Q: How can a binder grip a site where acidic side chains sit among aromatic rings and small polar groups?

A: It has to cover the rings while giving any polar group it buries a partner in place of water. Here that surface is formed by strands and loops of a cyclophilin-like domain-containing protein from Gammaproteobacteria.

Q: The target sequence is: MKVNMKVNQQVYRIELSDTPAARAFAQTLPVTLKMDDLNRNEKFAELAQALPTREARAGTIHAGDIMLYGTQTLVVFYQTFSSDYRYTPLGKIVAPDGLEAGLGEGTAEVTFY

The starting binder, a nanobody numbered sequentially along its chain, is: EVQLVESGGGLVQPGGSLTLSCAASGFTFSSYVMAWYRQAPGKKRELVAGISTGGDTIYMDSVKGRFTISRDNAKNSVYLQMNSLRAEDTAVYYCATAKYSALELMHRPDFWDLWGQGTLVTVSS

Predicted starting complex, target first:
Amino acid sequence: MKVNMKVNQQVYRIELSDTPAARAFAQTLPVTLKMDDLNRNEKFAELAQALPTREARAGTIHAGDIMLYGTQTLVVFYQTFSSDYRYTPLGKIVAPDGLEAGLGEGTAEVTFY
Amino acid sequence: EVQLVESGGGLVQPGGSLTLSCAASGFTFSSYVMAWYRQAPGKKRELVAGISTGGDTIYMDSVKGRFTISRDNAKNSVYLQMNSLRAEDTAVYYCATAKYSALELMHRPDFWDLWGQGTLVTVSS
Repeated sequence: MKVNMKVNQQVYRIELSDTPAARAFAQTLPVTLKMDDLNRNEKFAELAQALPTREARAGTIHAGDIMLYGTQTLVVFYQTFSSDYRYTPLGKIVAPDGLEAGLGEGTAEVTFY
Repeated sequence: EVQLVESGGGLVQPGGSLTLSCAASGFTFSSYVMAWYRQAPGKKRELVAGISTGGDTIYMDSVKGRFTISRDNAKNSVYLQMNSLRAEDTAVYYCATAKYSALELMHRPDFWDLWGQGTLVTVSS
């Protein structure tokens, strides 16, 4: 399942997982979110509704990974690192090169469609 | 410069009440989420209560029905009303703040941008 992420003038393709969480997320689109920066490795936003979860320990997170923290916190990662936190995977950005620069510093307005 | 100053701690009898205050100095307090954490001797710092920019609240299970978090954006302050206090509520209480809007992140100590210096609450019988 393929969706798009637009931030500023950049458009990224996303491959969503074939899972209940990813399908539920896709059903909320289009959506524009004000995504805040955390730890200089991720952007996050609270969704309007809780999604079904199937949490697993993240292990190695890769730049471009898109995950759900808890039941309604959407996370877009732009760095590769190890994490002991548990997430529900949603999908991945296909070509994440330059993603950190594309998202910019601080809060970003991000549209999924 | 944002600073957090807690006050209102002290010695109180079991069953008693106490109100903690946390004053933020700086600007745009209304854009920050606020929380109270506590740390008992020999234990890890844990979330007590949190409040979002929109006023949504969360509480740890052991304080639900006894503690109330509130905020006053005009005074740049957050409060914790503690009722029906118990010996196990004895701890140093910390105010914390961050620029984000996700309630679920409030349980993670690594998501908070700034911490106060703490105020001691002792519940002694």

What kind of evidence is there?

A: Structures and outcomes alike are computed, so each verdict rests on a predicted interface, not a measurement.

Q: The first trial puts p.Glu104Ser + p.Leu105Tyr + p.Arg108Phe into the binder's CDR3 loop. What do the original residues touch?

A: Glu104 hydrogen-bonds to the target's Thr71, Gln72 and Thr73. Leu105 rests against target Phe44, Tyr69 and Thr73, and Arg108 against Tyr69 and Tyr85. The variant scores far below the starting design, which remains the current lead. It cannot be placed reliably on the target, and no single change can be blamed.

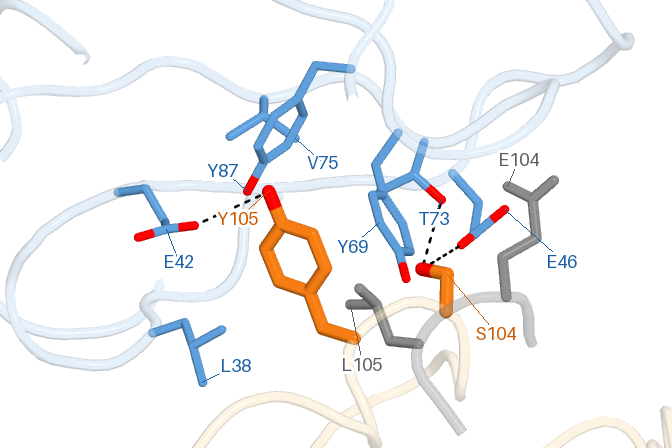
Changes p.Glu104Ser + p.Leu105Tyr near target Glu46, Tyr69 and Thr73, with old side chains gray, new ones orange and target residues blue. Each close-up shows one of several predicted models, with close polar atoms joined by dashes; the text counts only contacts that most of the models share.

Q: What about p.Leu103His + p.Glu104His + p.Arg108Ile?

A: This replaces Glu104 and Arg108 again, along with Leu103, whose backbone hydrogen-bonds to target Glu46. It comes out far behind in the prediction. Its placement is uncertain, and the three effects cannot be separated.

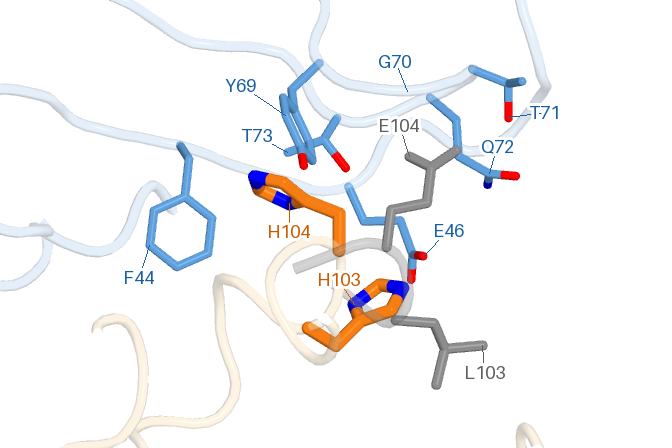
Changes p.Leu103His + p.Glu104His, overlaid on the earlier pose, with target Glu46 and Tyr69 through Thr73.

Q: And p.Leu105Trp alone?

A: Leu105 sits among target Phe44, Tyr69 and Thr73. Tryptophan there is predicted to weaken binding greatly. No dependable arrangement emerges, but the double ring may be too bulky for a space that accommodates leucine.

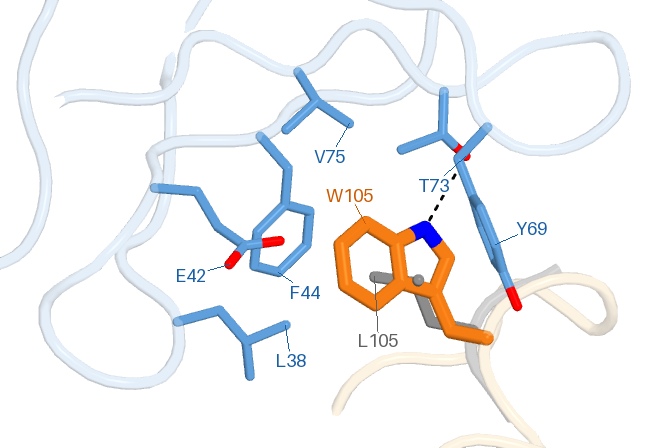
Change p.Leu105Trp among target Leu38, Phe44, Tyr69 and Thr73.

Q: How does p.Asp56Arg + p.Ser101Asn + p.Ala102Asn fare?

A: Asp56, in CDR2, has no lasting target contact. In CDR3, Ser101 grazes target Asp36, Phe44 and Glu46, while Ala102 lies against Phe44 and Thr73. The variant comes out far ahead in the prediction, and all three changes enter the current lead.

Asn102 hydrogen-bonds to target Thr73, Arg56 just reaches target Glu46, and Asn101 has no stable partner. Binder Pro109 also settles against target Tyr85. The new hydrogen bond may help, as may exchanging negative charge for positive near an acidic surface, but this trial isolates neither.

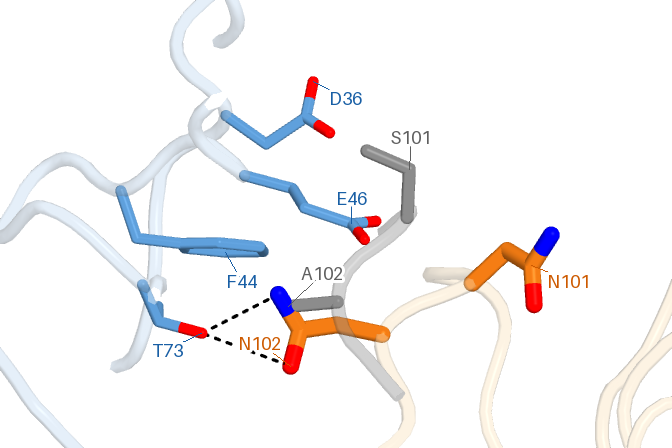
Changes p.Ser101Asn + p.Ala102Asn with target Asp36, Phe44, Glu46 and Thr73.

Q: What does p.Glu104Ser do by itself?

A: Glu104 lies along target Gly70 and Thr71, hydrogen-bonding to the backbone of Thr71, Gln72 and Thr73 and to both threonine side chains. Serine scores far below the current lead, with no trustworthy placement. It probably cannot replace a carboxylate that accepts hydrogen bonds from several directions.

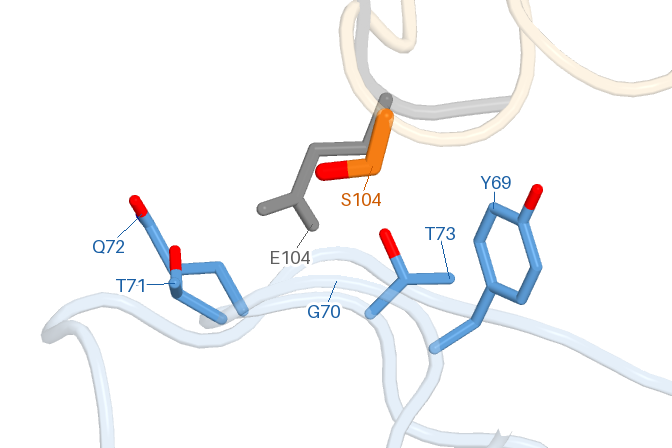
Change p.Glu104Ser beside target Tyr69 through Thr73.

Q: What happens with p.Phe111Ile?

A: Phe111, further along CDR3, makes a hydrophobic contact with target Leu38. The change is predicted to weaken binding. Isoleucine still meets Leu38, and binder Arg56 gains a salt bridge to target Glu46. However, binder Tyr100 trades target Asp36 for Leu38, and binder Pro109 leaves target Tyr85. The broader phenyl ring may support the loop's shape better.

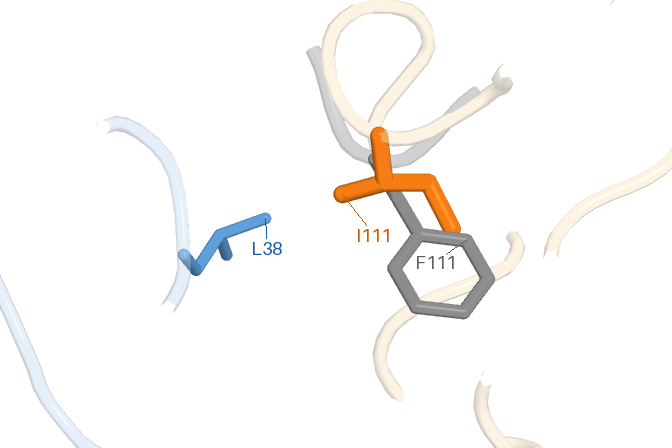
Change p.Phe111Ile next to target Leu38.

Q: And p.Arg108Lys?

A: In the current lead, Arg108 forms a salt bridge with target Glu42, lies against Tyr69 and Tyr85, and hydrogen-bonds to Tyr87. Lysine falls far behind in the prediction and leaves the complex poorly defined. Positive charge alone seems insufficient: arginine's flat guanidinium group can lie against rings while donating hydrogen bonds from its edges.

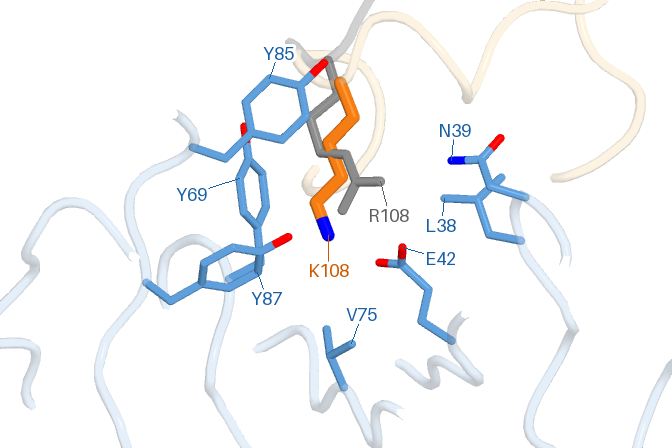
Change p.Arg108Lys, overlaid on the earlier pose, with target Glu42, Tyr69, Tyr85 and Tyr87.

Q: How about p.Glu104His alone?

A: This removes the carboxylate that engages target Thr71 through Thr73. Predicted binding is much weaker, and no reliable contacts can be read. Histidine can form hydrogen bonds, but its mostly neutral ring presumably lacks the charge and geometry this turn favors.

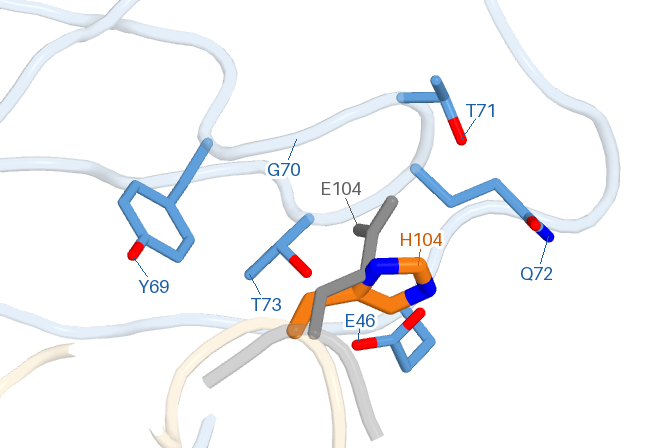
Change p.Glu104His with target Glu46 and Tyr69 through Thr73.

Q: What comes of p.His107Arg?

A: His107, in CDR3, only brushes target Tyr69. Arginine scores above the current lead and is carried forward. Its own contact with Tyr69 stays marginal, but binder Tyr100 gains a hydrogen bond to the backbone of target Asp37, and binder Asp110 gains a backbone hydrogen bond to target Tyr85. The benefit may be indirect, through loop shape or added positive charge near an acidic site.

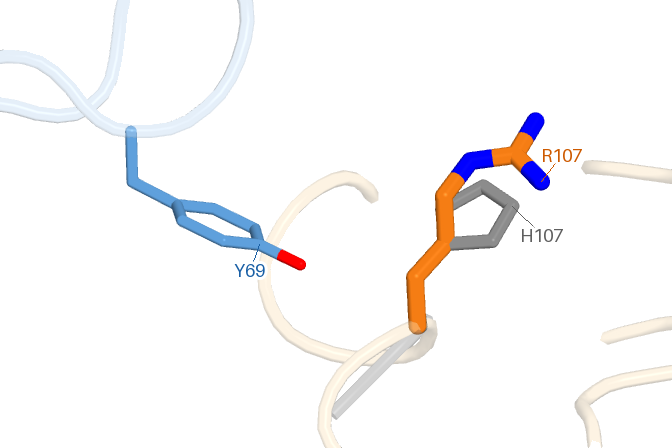
Change p.His107Arg beside target Tyr69.

Q: And p.Tyr100Asn?

A: Tyr100, also in CDR3, contacts target Asp36 and Phe44 and bonds to the Asp37 backbone. Asparagine is predicted to strengthen binding, so it joins the current lead. It keeps the Asp37 bond and the Phe44 contact, while binder Asn102 now meets Phe44 too. A smaller side chain may let the loop settle more closely around that target ring.

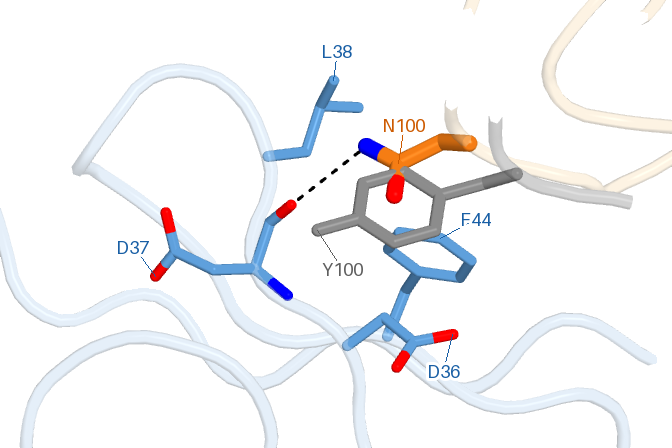
Change p.Tyr100Asn with target Asp36, Asp37, Leu38 and Phe44.

Q: What does p.Asn101Phe do?

A: Asn101 has no persistent contact with the target. The variant scores far below the current lead. Phenylalanine finds no partner either, but other binder residues shift: Asn100 loses its bond to target Asp37, Arg108 its salt bridge to Glu42, and Pro109 its contact with Tyr85. New contacts from Asn100 to target Asp36 and Leu105 to target Leu38 do not compensate. An aromatic residue here probably distorts the loop.

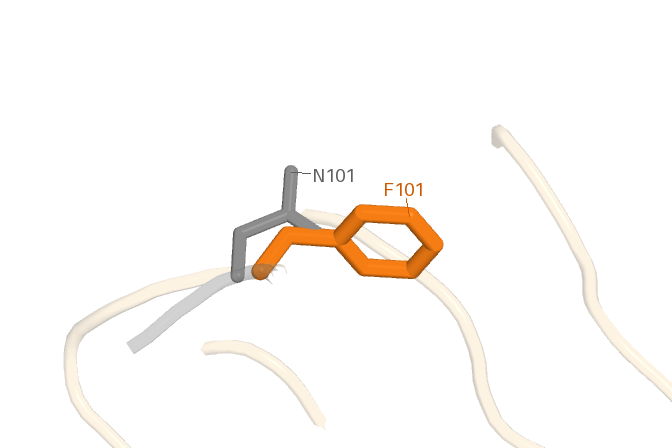
Change p.Asn101Phe, with no target residue near enough to draw.

Q: How does p.Asn102Ser compare?

A: Asn102 leans on target Phe44 and hydrogen-bonds to Thr73. The two designs come out about level in the prediction, and the current lead keeps asparagine. Serine only skims both target residues, which suggests that the hydrogen bond contributes little in this setting.

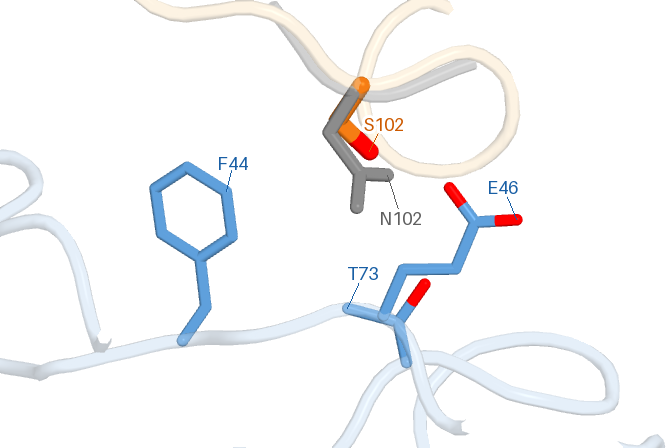
Change p.Asn102Ser near target Phe44, Glu46 and Thr73.

Q: What about p.Glu104Asp?

A: Glu104 still bonds along target Thr71 through Thr73. Shortening it is predicted to weaken binding sharply. Aspartate touches target Tyr69, Gly70 and Thr73 and keeps the bonds to Gln72 and Thr73, but loses those to Thr71. Binder Asn102 also packs closer to Thr73. Since the charge is unchanged, reach is the likely problem: glutamate's extra carbon lets it engage the whole turn.

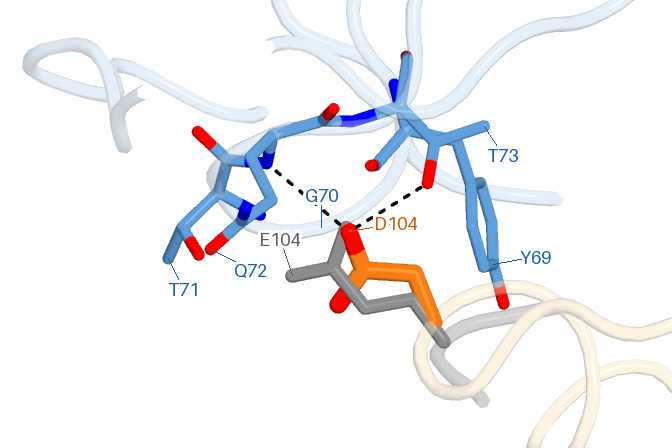
Change p.Glu104Asp beside target Tyr69 through Thr73.

Q: And p.Asn101Trp?

A: Asn101, as before, lacks a steady partner. Tryptophan comes out behind in the prediction. It grazes target Phe44, and the extra contacts with target Asp36 and Leu38 reappear. The binder loses the salt bridge from Arg108 to target Glu42, Pro109's contact with Tyr85, and Asp110's backbone bond to Asn39. Loop distortion is again plausible, though size cannot be the whole explanation, because the smaller phenylalanine costs more.

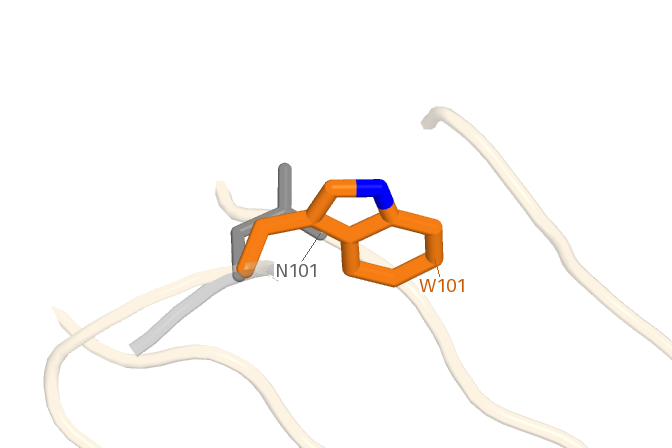
Change p.Asn101Trp, with no target residue within drawing range.

Q: What happens with p.Arg107Glu?

A: Arg107 makes only glancing contact with target Tyr69. The charge reversal scores below the current lead. Glutamate actually rests against Tyr69 and hydrogen-bonds to it, but binder Pro109 loses target Tyr85, and binder Asp110 loses its backbone bonds to target Asn39 and Tyr85. The local gain seems to cost the neighboring stretch its fit, and negative charge may suit this acidic site poorly.

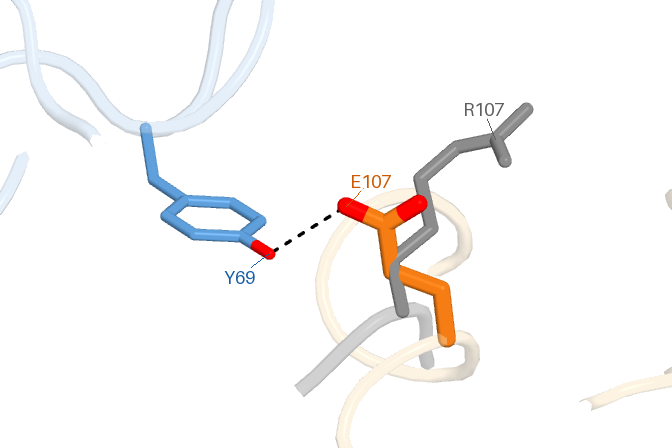
Change p.Arg107Glu beside target Tyr69.

Q: How does p.Asn102Gly + p.Leu105Val + p.Arg108Gln fare?

A: Asn102 and Leu105 share target Phe44 and Thr73, Leu105 also meets Tyr69, and Arg108 engages target Glu42, Tyr69, Tyr85 and Tyr87. The combination lands far behind in the prediction, without a credible bound arrangement. Added flexibility, shorter hydrophobic reach and lost charge could each contribute.

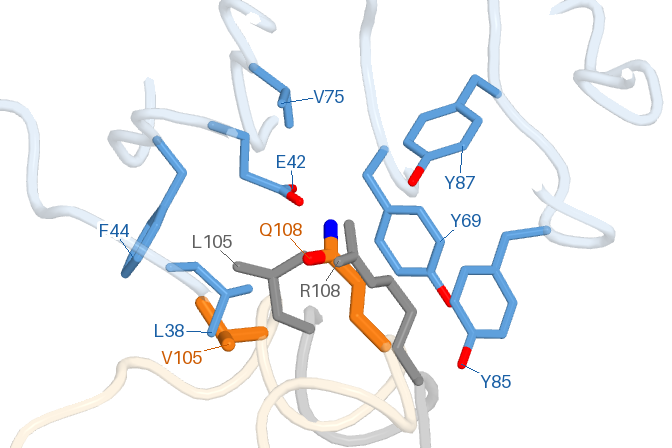
Changes p.Leu105Val + p.Arg108Gln, overlaid on the earlier pose, with target Glu42, Phe44, Tyr69, Tyr85 and Tyr87.

Q: And p.Leu105Phe?

A: Leu105 occupies the space between target Phe44, Tyr69 and Thr73. Phenylalanine scores far below it. The ring keeps those partners and adds target Leu38, while binder Asp110 exchanges its backbone bonds to target Asn39 and Tyr85 for a side-chain bond to Tyr85. As with tryptophan, extra bulk may push the loop out of position.

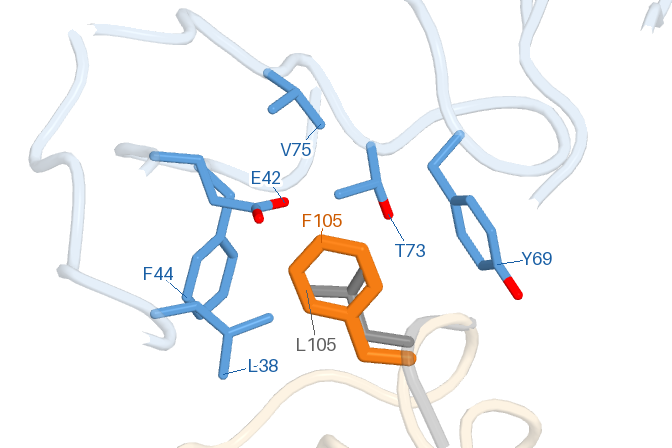
Change p.Leu105Phe among target Leu38, Phe44, Tyr69 and Thr73.

Q: Which design ranks highest overall?

A: The one carrying p.Asp56Arg + p.Tyr100Asn + p.Ser101Asn + p.Ala102Asn + p.His107Arg. It scores far above the start, with a confidently predicted interface.

Its sequence is: EVQLVESGGGLVQPGGSLTLSCAASGFTFSSYVMAWYRQAPGKKRELVAGISTGGRTIYMDSVKGRFTISRDNAKNSVYLQMNSLRAEDTAVYYCATAKNNNLELMRRPDFWDLWGQGTLVTVSS

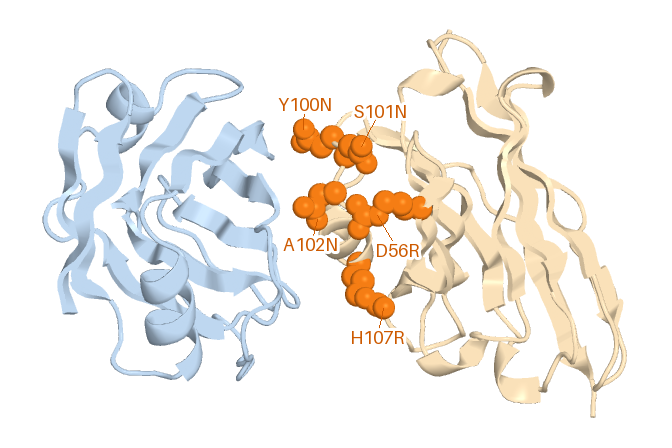
The whole final complex, with the target pale blue, the binder pale orange and side chains that differ from the start as orange spheres.

Q: So what does this target want from a binder?

A: The predictions favor a CDR3 anchored by Glu104, Leu105 and Arg108. Position 104 needs a carboxylate long enough to engage target Thr71 through Thr73. Position 105 suits a medium aliphatic side chain between target Phe44 and Tyr69. Position 108 needs arginine's combination of charge and flat shape to reach target Glu42 among the tyrosines.

Around these, the predictions prefer binder Phe111 to isoleucine against target Leu38, and Asn100 to tyrosine beside target Asp37. Binder Pro109 and Asp110 cover target Tyr85, with Asp110 also bonding to Asn39. Arginine is favored at binder position 107, and Arg56 pairs with target Glu46, although its separate contribution is untested. Binder position 102 accepts asparagine or serine.

The predictions argue against aromatic rings at binder positions 101 and 105, glutamate at 107, and even the conservative swaps to aspartate at 104 or lysine at 108. They also caution against adding a local contact at the expense of the rest of the loop's fit.